# Fitting a helical minibinder to an ASCH domain

Our target is an ASCH domain-containing protein, with this sequence: MVGRRTTNNNHCARRIRAMINILLSVRLPFSGLILDGKKPWELRKNAPRIPRGEHVTLWLYESGKDGKRAIIGKCRLVIIASLYPYPPKGTLELSMKQACVTEEELRNYLPCRIWKVEDPVKLPAAVPLSAIGLTRPPQSWQYLTDEQAAILERRIA

Our starting point is a minibinder of 84 residues: NKELEKIKINLDGIKSEFKKIQDEEEFSPESVKRYKELNKKRKEAEKELKKVKGDPEEKAELDDMIDLLSLLMSAALQKKKEKQ

Folding the sequences together gives this model.
């Protein structure tokens, strides 16, 4: 009997797990750094409210006149934390490394939120916003519907 | 709230010990073990915080401390491994 999906997979999947998809506008060089796995901390002034245990996909729109002006990949948003002004030296140095920013850039941006990302995946071809029914990118970020996310997920394969 | 204050003192102690490990010039297998022990204590503190009733604003502040410690510990451990 090939393909026995009989019991455990369905029982294990009974726990309802909210699927959250977010579209984030990111300019060069940070868009590339995220998708190359070199920038695991994205810095923003605000953040979505995400209950613990939720699966969160972060889709990247490469903004700016030098960017592709299209969705170029995804990653997993795993933790959000706050970084307050006047961090200890060790924290400052780690943040500069993980966010790929200079000390001046970081200090001028505090306080901020850290969006920890993992598991970057590049799309094989950039996807225009029109493919998910959008005419404009978010100024920073916005939620995507499950239908919009499904369209993007099919473009990865 | 005495229970919240206990958790805060515990988290401050974890933060202090983490800083001492960060300031050490040598990376060693013992350093990895100490990071793992601190991460376990942080997770235990998080579990305790969920059970304690108290001011939502104070609990949110402690949650923020826990989340930042989680990020910093993970980053510091990765940085130490890269220098090996």
């Amino acid at each position: 009997m090939v393909g026995r999906r009989t019991t455990n997979n369905n029982h294990c999947a009974r726990r309802i797990r909210a699927m959250i998809n977010i579209l984030l506008s990111v300019r060069l060089p940070f868009s590339g750094l995220i998708l190359d796995g070199k920038k695991p901390w994205e810095l923003r002034k605000n953040a979505p409210r995400i209950p613990r245990g939720e699966h969160v996909t972060l889709w990247l729109y490469e903004s700016g006149k030098d960017g592709k002006r299209a969705i170029i990949g995804k990653c997993r948003l795993v933790i959000i934390a706050s970084l307050y002004p006047y961090p200890p030296k060790g924290t400052l140095e780690l943040s500069m490394k993980q966010a790929c920013v200079t000390e001046e850039e970081l200090r001028n941006y505090l306080p901020c939120r850290i969006w920890k990302v993992e598991d970057p995946v590049k799309l094989p071809a950039a996807v225009p916003l029109s493919a998910i029914g959008l005419t404009r990118p978010p100024q920073s970020w916005q939620y995507l519907t499950d239908e919009q996310a499904a369209i993007l997920e099919r473009r990865i394969a | 709230n005495k229970e919240l204050e206990k958790i805060k003192i515990n988290l401050d102690g974890i933060k202090s010990e983490f800083k001492k490990i960060q300031d050490e010039e040598e990376f060693s297998p013992e350093s990895v073990k100490r990071y793992k022990e601190l991460n376990k204590k942080r997770k235990e503190a998080e579990k305790e915080l969920k059970k304690v009733k108290g001011d939502p604003e104070e609990k949110a502040e402690l949650d923020d401390m826990i989340d930042l410690l989680s990020l910093l510990m993970s980053a510091a451990l990765q940085k130490k491994k890269e220098k090996q």

The site on the target has a strand surface carrying Trp41 and the stretch from Ile79 to Ser82, loops carrying Arg52 and Tyr84, and a helical region that includes Thr91, Leu94, Lys97 and Gln98.

The starting binder meets it mainly through helix 3. Binder Leu71 lies on the strands, while Leu72, Ala75, Lys79 and Glu82 follow the helical region. Binder Asp67, together with Glu46 from helix 2, forms salt bridges to the target's Arg52.

All the structures here are computer models, and every effect on binding is predicted from them rather than measured. We compare each design with its parent, the best design up to that point, and substitutions carry forward only when they improve on it.

## Along the face of helix 3

We begin with Ala75Gly. This variant is predicted to bind the target far less avidly than the parent. Binder Ala75 rests against the target's Gln98, and with glycine there, no reliable bound arrangement emerges. Glycine removes the contacting methyl group and makes a helix more flexible, and either could account for the loss.

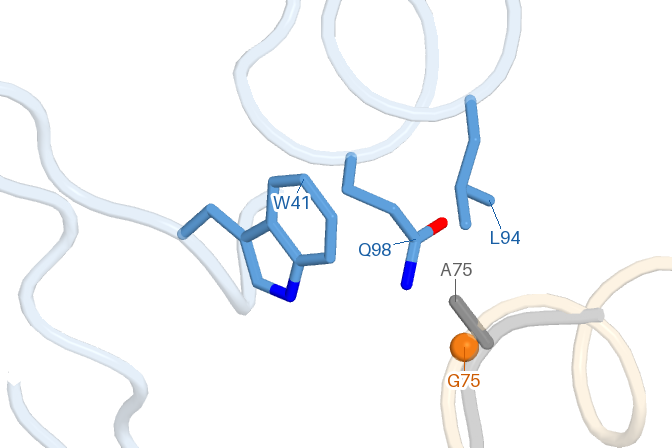
Ala75Gly, with the old side chain in gray, the new residue in orange, and target Trp41, Leu94 and Gln98 in blue. Here and below, any dashes link polar atoms that lie close in one sampled model; the text counts only contacts that most of the models share.

With Asp64Leu, the predicted grip on the target loosens sharply. Binder Asp64 only grazes the target's Ser82 and Tyr84, yet the leucine variant cannot be placed with confidence. The position may need a polar side chain, though such faint contacts do not explain so large an effect.

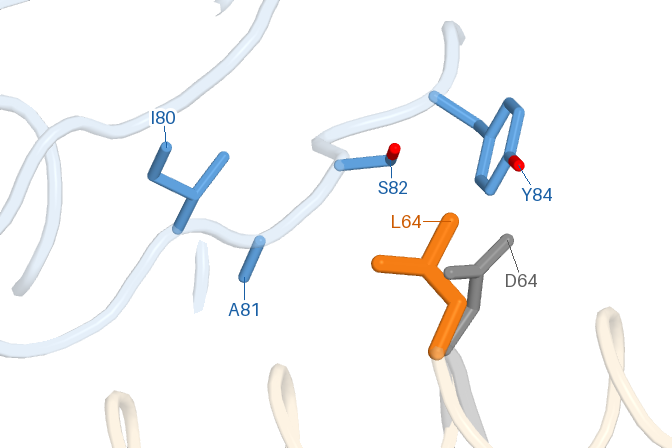
Asp64Leu laid onto the parent's pose, beside target Ile80, Ala81, Ser82 and Tyr84.

Next is Leu71Ala, and the computed call is better. Binder Leu71 touches the target's Trp41, Ile79, Ala81, Ile114 and Lys116, whereas alanine keeps only Trp41. In exchange, binder Asp63 reaches target Arg52, and binder Leu72 reaches target Trp41. The smaller side chain probably lets the helix settle more favorably, so a residue with many contacts can still be a poor fit. This design becomes the parent.

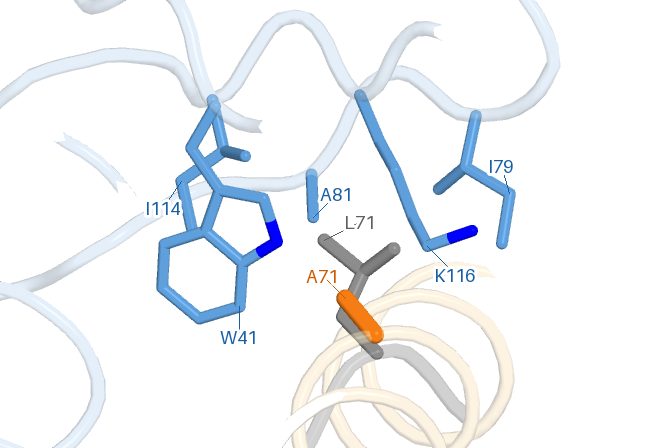
Leu71Ala among target Trp41, Ile79, Ala81, Ile114 and Lys116.

## Facing the target's helical region

For Lys19Glu/Lys79Gln, the predicted consequence for complex formation is a gain. On binder helix 1, Lys19 has no lasting contact, but glutamate lies against target Pro88 and Gly90 and hydrogen bonds to Thr91 and to the backbone of Gly90 and Thr91. Binder position 79 shifts from target Lys97 to Leu94, which the binder's Phe18 and Gln22 now also touch.

Recruiting helix 1 may help, as may removing a positive charge beside target Lys97, but we cannot divide the credit. Both substitutions carry forward.

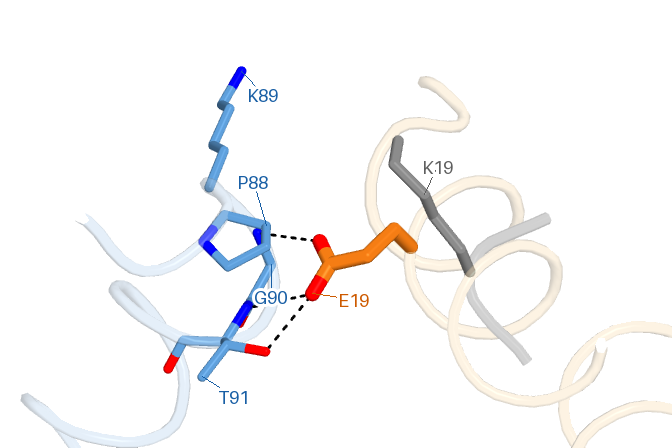
Lys19Glu beside target Pro88, Lys89, Gly90 and Thr91.

The expected effect of Ala75Lys is that binding gets much weaker. In the parent, binder Ala75 now nestles against target Leu94 and Gln98, and the lysine variant finds no convincing way to dock. A long, charged side chain presumably overfills the space that suits a methyl group.

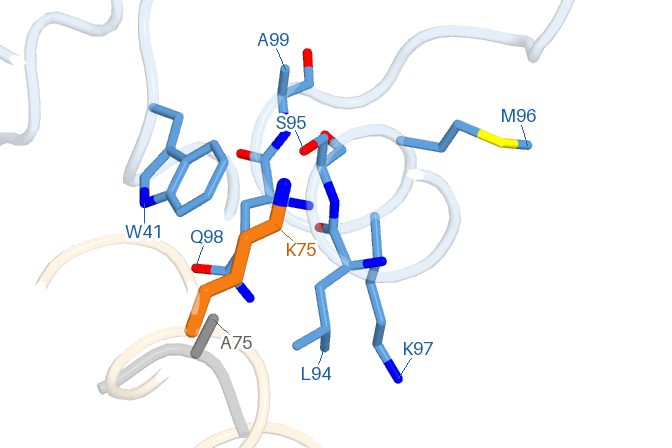
Ala75Lys superimposed on the parent's pose, with target Trp41 and Leu94 through Ala99.

## Around the target's Arg52

With Ile66Gln/Asp67Leu, the modelled grip loosens greatly. On binder helix 3, Ile66 just brushes target Arg52, while Asp67 forms a salt bridge with that arginine and touches target Ile79. The variant has no dependable bound structure. The lost charge pair is a plausible cause, although this design cannot separate the two substitutions.

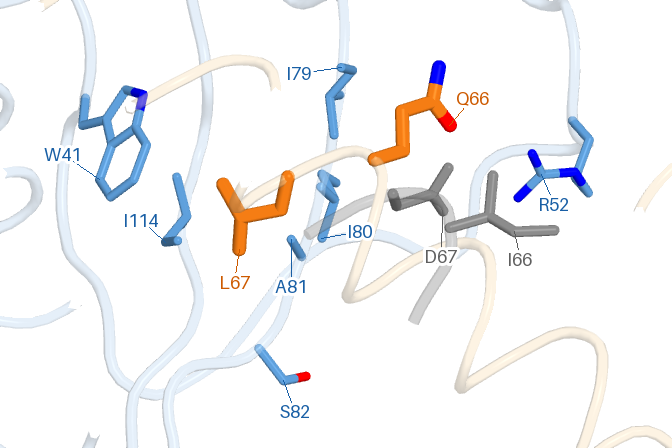
Ile66Gln/Asp67Leu laid onto the parent's pose, with target Trp41, Arg52, Ile79 through Ser82, and Ile114.

For Asp63Tyr, the predicted call is better. Binder Asp63 forms a salt bridge with target Arg52, and tyrosine gives that up while staying against the arginine. Elsewhere, binder Lys15 gains contact with target Tyr84, and binder Asp64 with target Ala81 and Ser82. Binder Glu19 loses its packing on target Gly90 and its hydrogen bonds to the backbone of Gly90 and Thr91.

An aromatic ring makes a good neighbor for arginine's flat, charged end, and with binder Glu46 and Asp67 nearby, another acid may be dispensable. Tyr63 joins the parent.

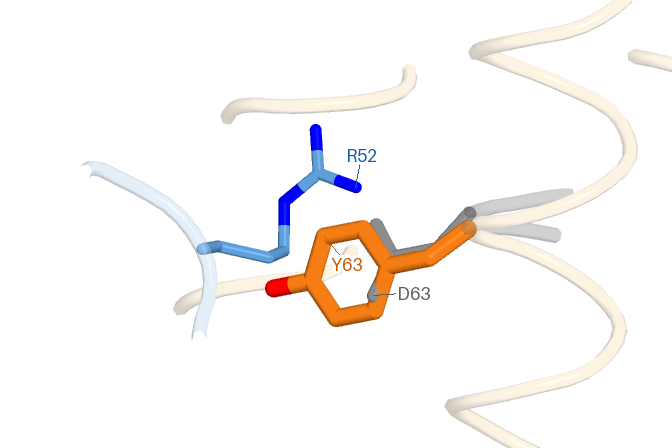
Asp63Tyr next to target Arg52.

Now take Asp67Leu alone. This variant is expected to bind far less avidly than the parent. Leucine touches target Ile79 but cannot replace the salt bridge to Arg52. Binder Glu46 loses its own bridge to that arginine, and the contacts of binder Lys15 with target Tyr84 and binder Asp64 with target Ala81 also go. So two acids beside the same arginine need not be equivalent: the binder's Asp63 can be replaced, while Asp67 appears to hold a wider arrangement together.

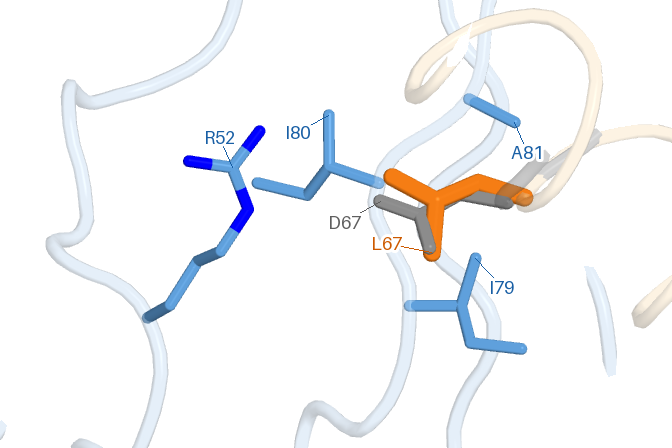
Asp67Leu with target Arg52, Ile79, Ile80 and Ala81.

## Beside the target's Thr91 and Leu94

With Leu72Gln, the grip is expected to loosen a great deal. Binder Leu72 spans target Trp41 and Thr91. Glutamine hydrogen bonds to Thr91 and touches target Leu94, but leaves the tryptophan. Although binder Leu68 picks up target Ala81, binder Lys15 loses target Tyr84, and binder Asp64 loses target Ala81 and the Ser82 backbone. A new hydrogen bond seems poor compensation for nonpolar contact with an aromatic ring.

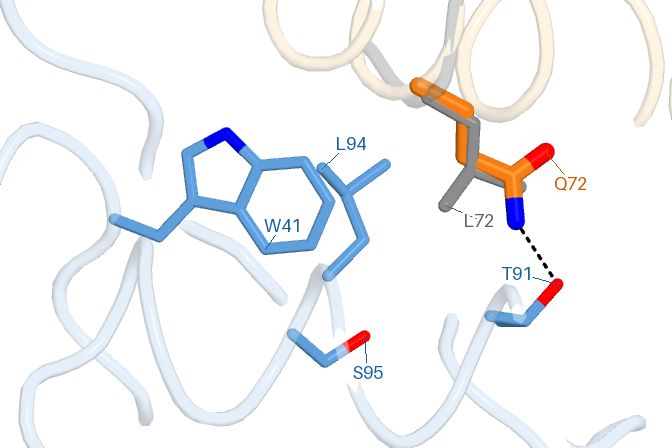
Leu72Gln among target Trp41, Thr91, Leu94 and Ser95.

For Glu19Trp, the computed consequence for complex formation is a loss. Binder Glu19 lies on target Pro88, whereas tryptophan spreads over target Gly90, Thr91 and Leu94. Binder Leu72 also gains target Leu94, but binder Lys15 and Asp64 lose target Tyr84 and Ala81, respectively. The bulky ring may win its local contacts by shifting the binder away from others.

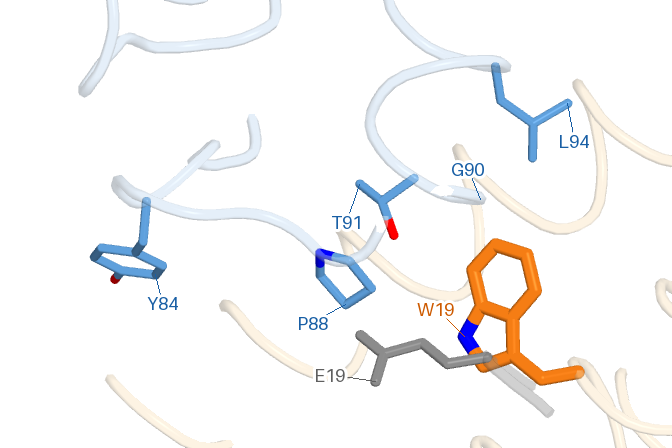
Glu19Trp with target Tyr84, Pro88, Gly90, Thr91 and Leu94.

The predicted effect of Gln79Arg is that binding gets neither stronger nor weaker. Near the end of binder helix 3, both side chains lean on target Leu94. That contact probably uses the carbon stem they share, leaving the tip free to vary. The parent keeps Gln79.

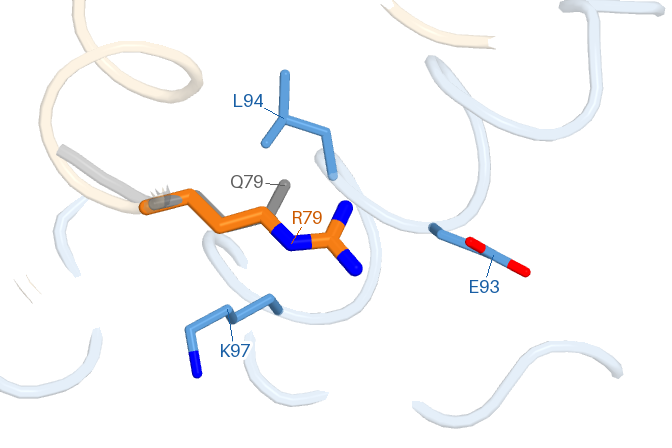
Gln79Arg near target Glu93, Leu94 and Lys97.

## The strand surface and its neighbors

The Asp64Asn/Leu68Gln variant is expected to bind much less avidly than the parent. Binder Asp64 sits against target Ala81 and Ser82, hydrogen bonding to both the backbone and the side chain of the serine, while binder Leu68 lies on target Tyr84. In the variant, Asn64 makes no persistent contact, and Gln68 bonds to the target's Ser82 backbone instead of covering Tyr84. The glutamine may be competing with its neighbor, but either substitution could contribute.

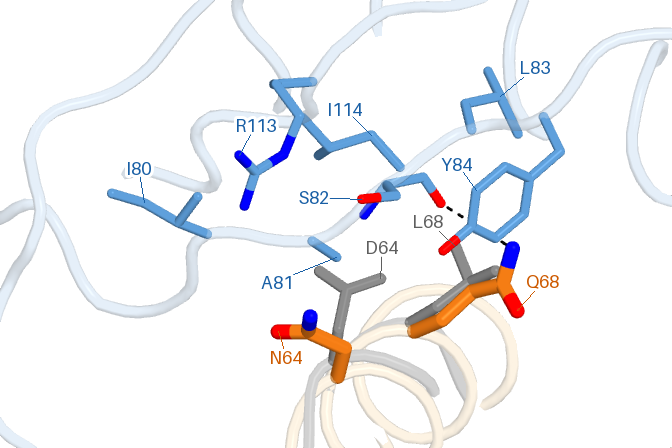
Asp64Asn/Leu68Gln with target Ile80 through Tyr84, Arg113 and Ile114.

With Glu46Phe/Ala75Leu, the predicted grip loosens severely. The parent's Glu46 pairs with target Arg52, and its Ala75 fits against target Leu94 and Gln98. The variant yields no trustworthy pose. One substitution removes a salt bridge and the other adds bulk at a seemingly tight spot, so either or both could be responsible.

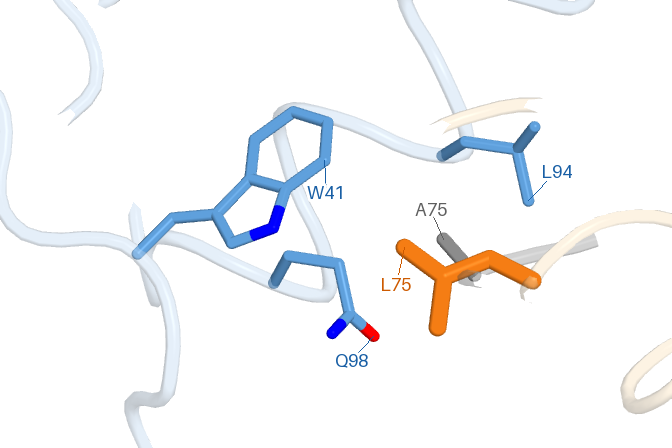
Ala75Leu beside target Trp41, Leu94 and Gln98.

For Glu19Asn/Asp64Asn, the computed call is no real difference. Binder Asn19 stays on target Pro88. Binder Asn64 keeps contact with target Ser82 and the hydrogen bond to its backbone, though it lacks aspartate's side-chain bond and the contact with target Ala81. Position 64 apparently can do without a charge. That casts suspicion on Leu68Gln in the earlier pair, without isolating it. The parent is unchanged.

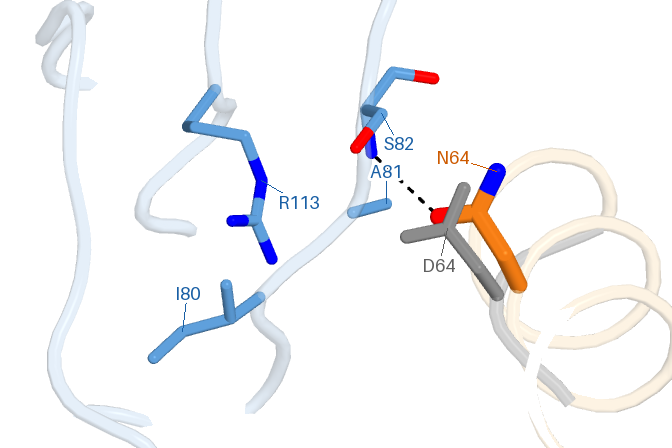
Asp64Asn with target Ile80, Ala81, Ser82 and Arg113.

Ser70Phe is expected to leave binding neither stronger nor weaker. On binder helix 3, Ser70 scarcely reaches target Ile79, while phenylalanine lies against both Ile79 and the target's Lys116. The contacts do not tell us why the added packing brings no benefit, and Ser70 stays.

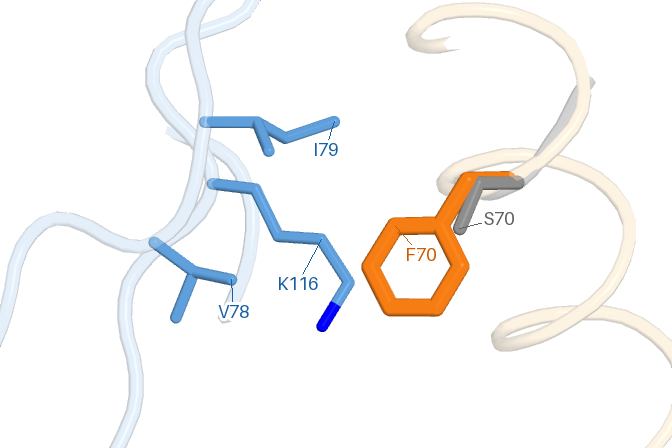
Ser70Phe near target Val78, Ile79 and Lys116.

## From the target's Trp41 to Pro88

The Leu72Thr variant is predicted to bind less avidly than the parent. Threonine keeps leucine's contact with target Trp41 but no longer reaches Thr91. Binder Gln79 gains target Lys97, while binder Lys15 loses target Tyr84, and binder Asp64 loses target Ala81 and the Ser82 backbone. Taken with the glutamine result, this suggests that position 72 needs both leucine's reach and its nonpolar character.

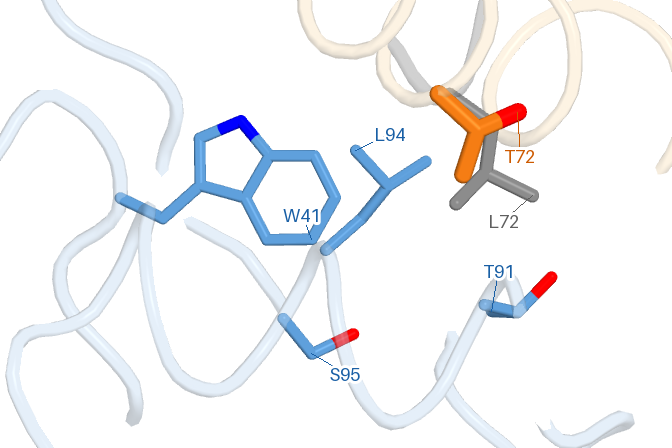
Leu72Thr among target Trp41, Thr91, Leu94 and Ser95.

For Ala75Ser, the expected consequence for complex formation is a loss. Serine retains alanine's contacts with target Leu94 and Gln98, touches target Trp41, and hydrogen bonds to Trp41 and Gln98. Binder Ala71 also gains target Ile79. Further along the helix, however, binder Asp64 loses target Ala81 and its hydrogen bonds to Ser82. Accommodating even a hydroxyl may move the helix enough to cost more than it gains.

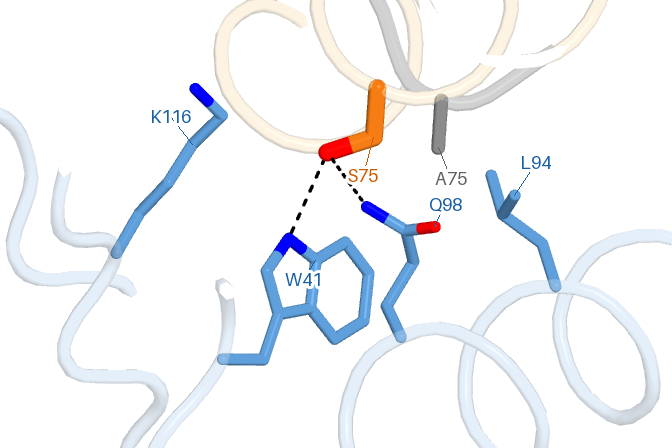
Ala75Ser with target Trp41, Leu94, Gln98 and Lys116.

The modelled effect of Glu19Ile is that binding stays about the same. Isoleucine rests on target Pro88 just as the binder's glutamate does. Acidic, neutral polar and nonpolar side chains all serve here while tryptophan fares worse, so size seems to matter more than chemistry. Glu19 remains.

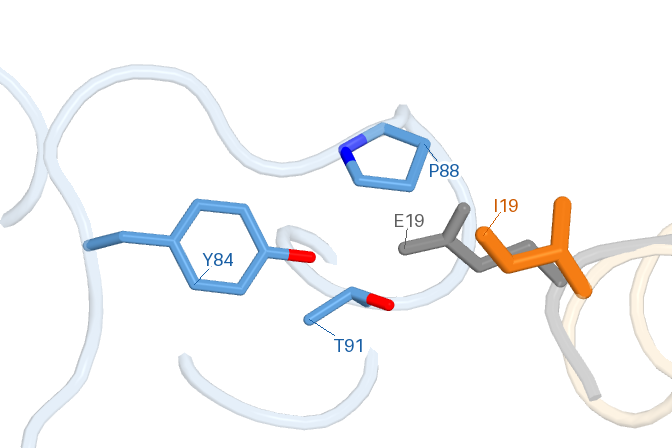
Glu19Ile near target Tyr84, Pro88 and Thr91.

## The whole interface

The best design overall is Lys19Glu/Asp63Tyr/Leu71Ala/Lys79Gln, which is predicted to bind far better than the starting design and has a confidently modelled interface.

Here is its sequence: NKELEKIKINLDGIKSEFEKIQDEEEFSPESVKRYKELNKKRKEAEKELKKVKGDPEEKAELYDMIDLLSALMSAALQQKKEKQ

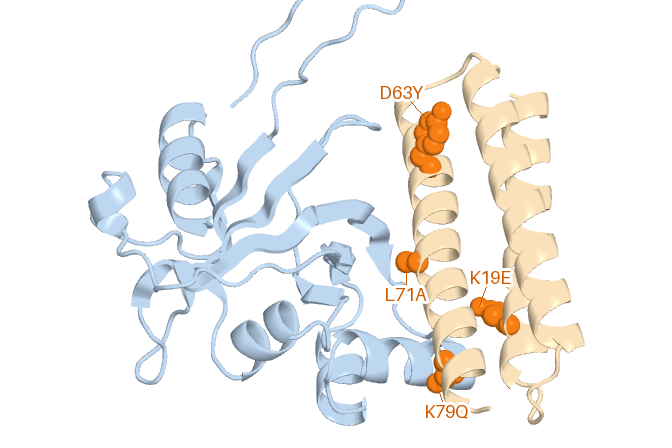
The final complex, with the target in pale blue, the binder in pale orange, and the side chains of Lys19Glu/Asp63Tyr/Leu71Ala/Lys79Gln as orange spheres.

So what does this target want from a binder? The predictions favor a closely seated helix 3, with alanine at binder position 71 against target Trp41, leucine at 72 spanning target Trp41 and Thr91, and alanine at 75 against target Leu94 and Gln98. Around target Arg52, they favor the binder's Asp67, accompanied by Glu46 and an aromatic Tyr63. They also favor aspartate or asparagine at binder position 64 to hydrogen bond with target Ser82, and probably leucine at 68 to cover target Tyr84.

The margins look more forgiving. Binder position 19 accepts several medium-sized side chains against target Pro88, position 79 takes glutamine or arginine against target Leu94, and position 70 takes serine or phenylalanine.

On the binder, the predictions argue against leucine at 64, 67 or 71, polar replacements at 72, tryptophan at 19, and either shrinking or enlarging Ala75. In these models, a new contact or hydrogen bond has to be weighed against what it displaces across the rest of the interface.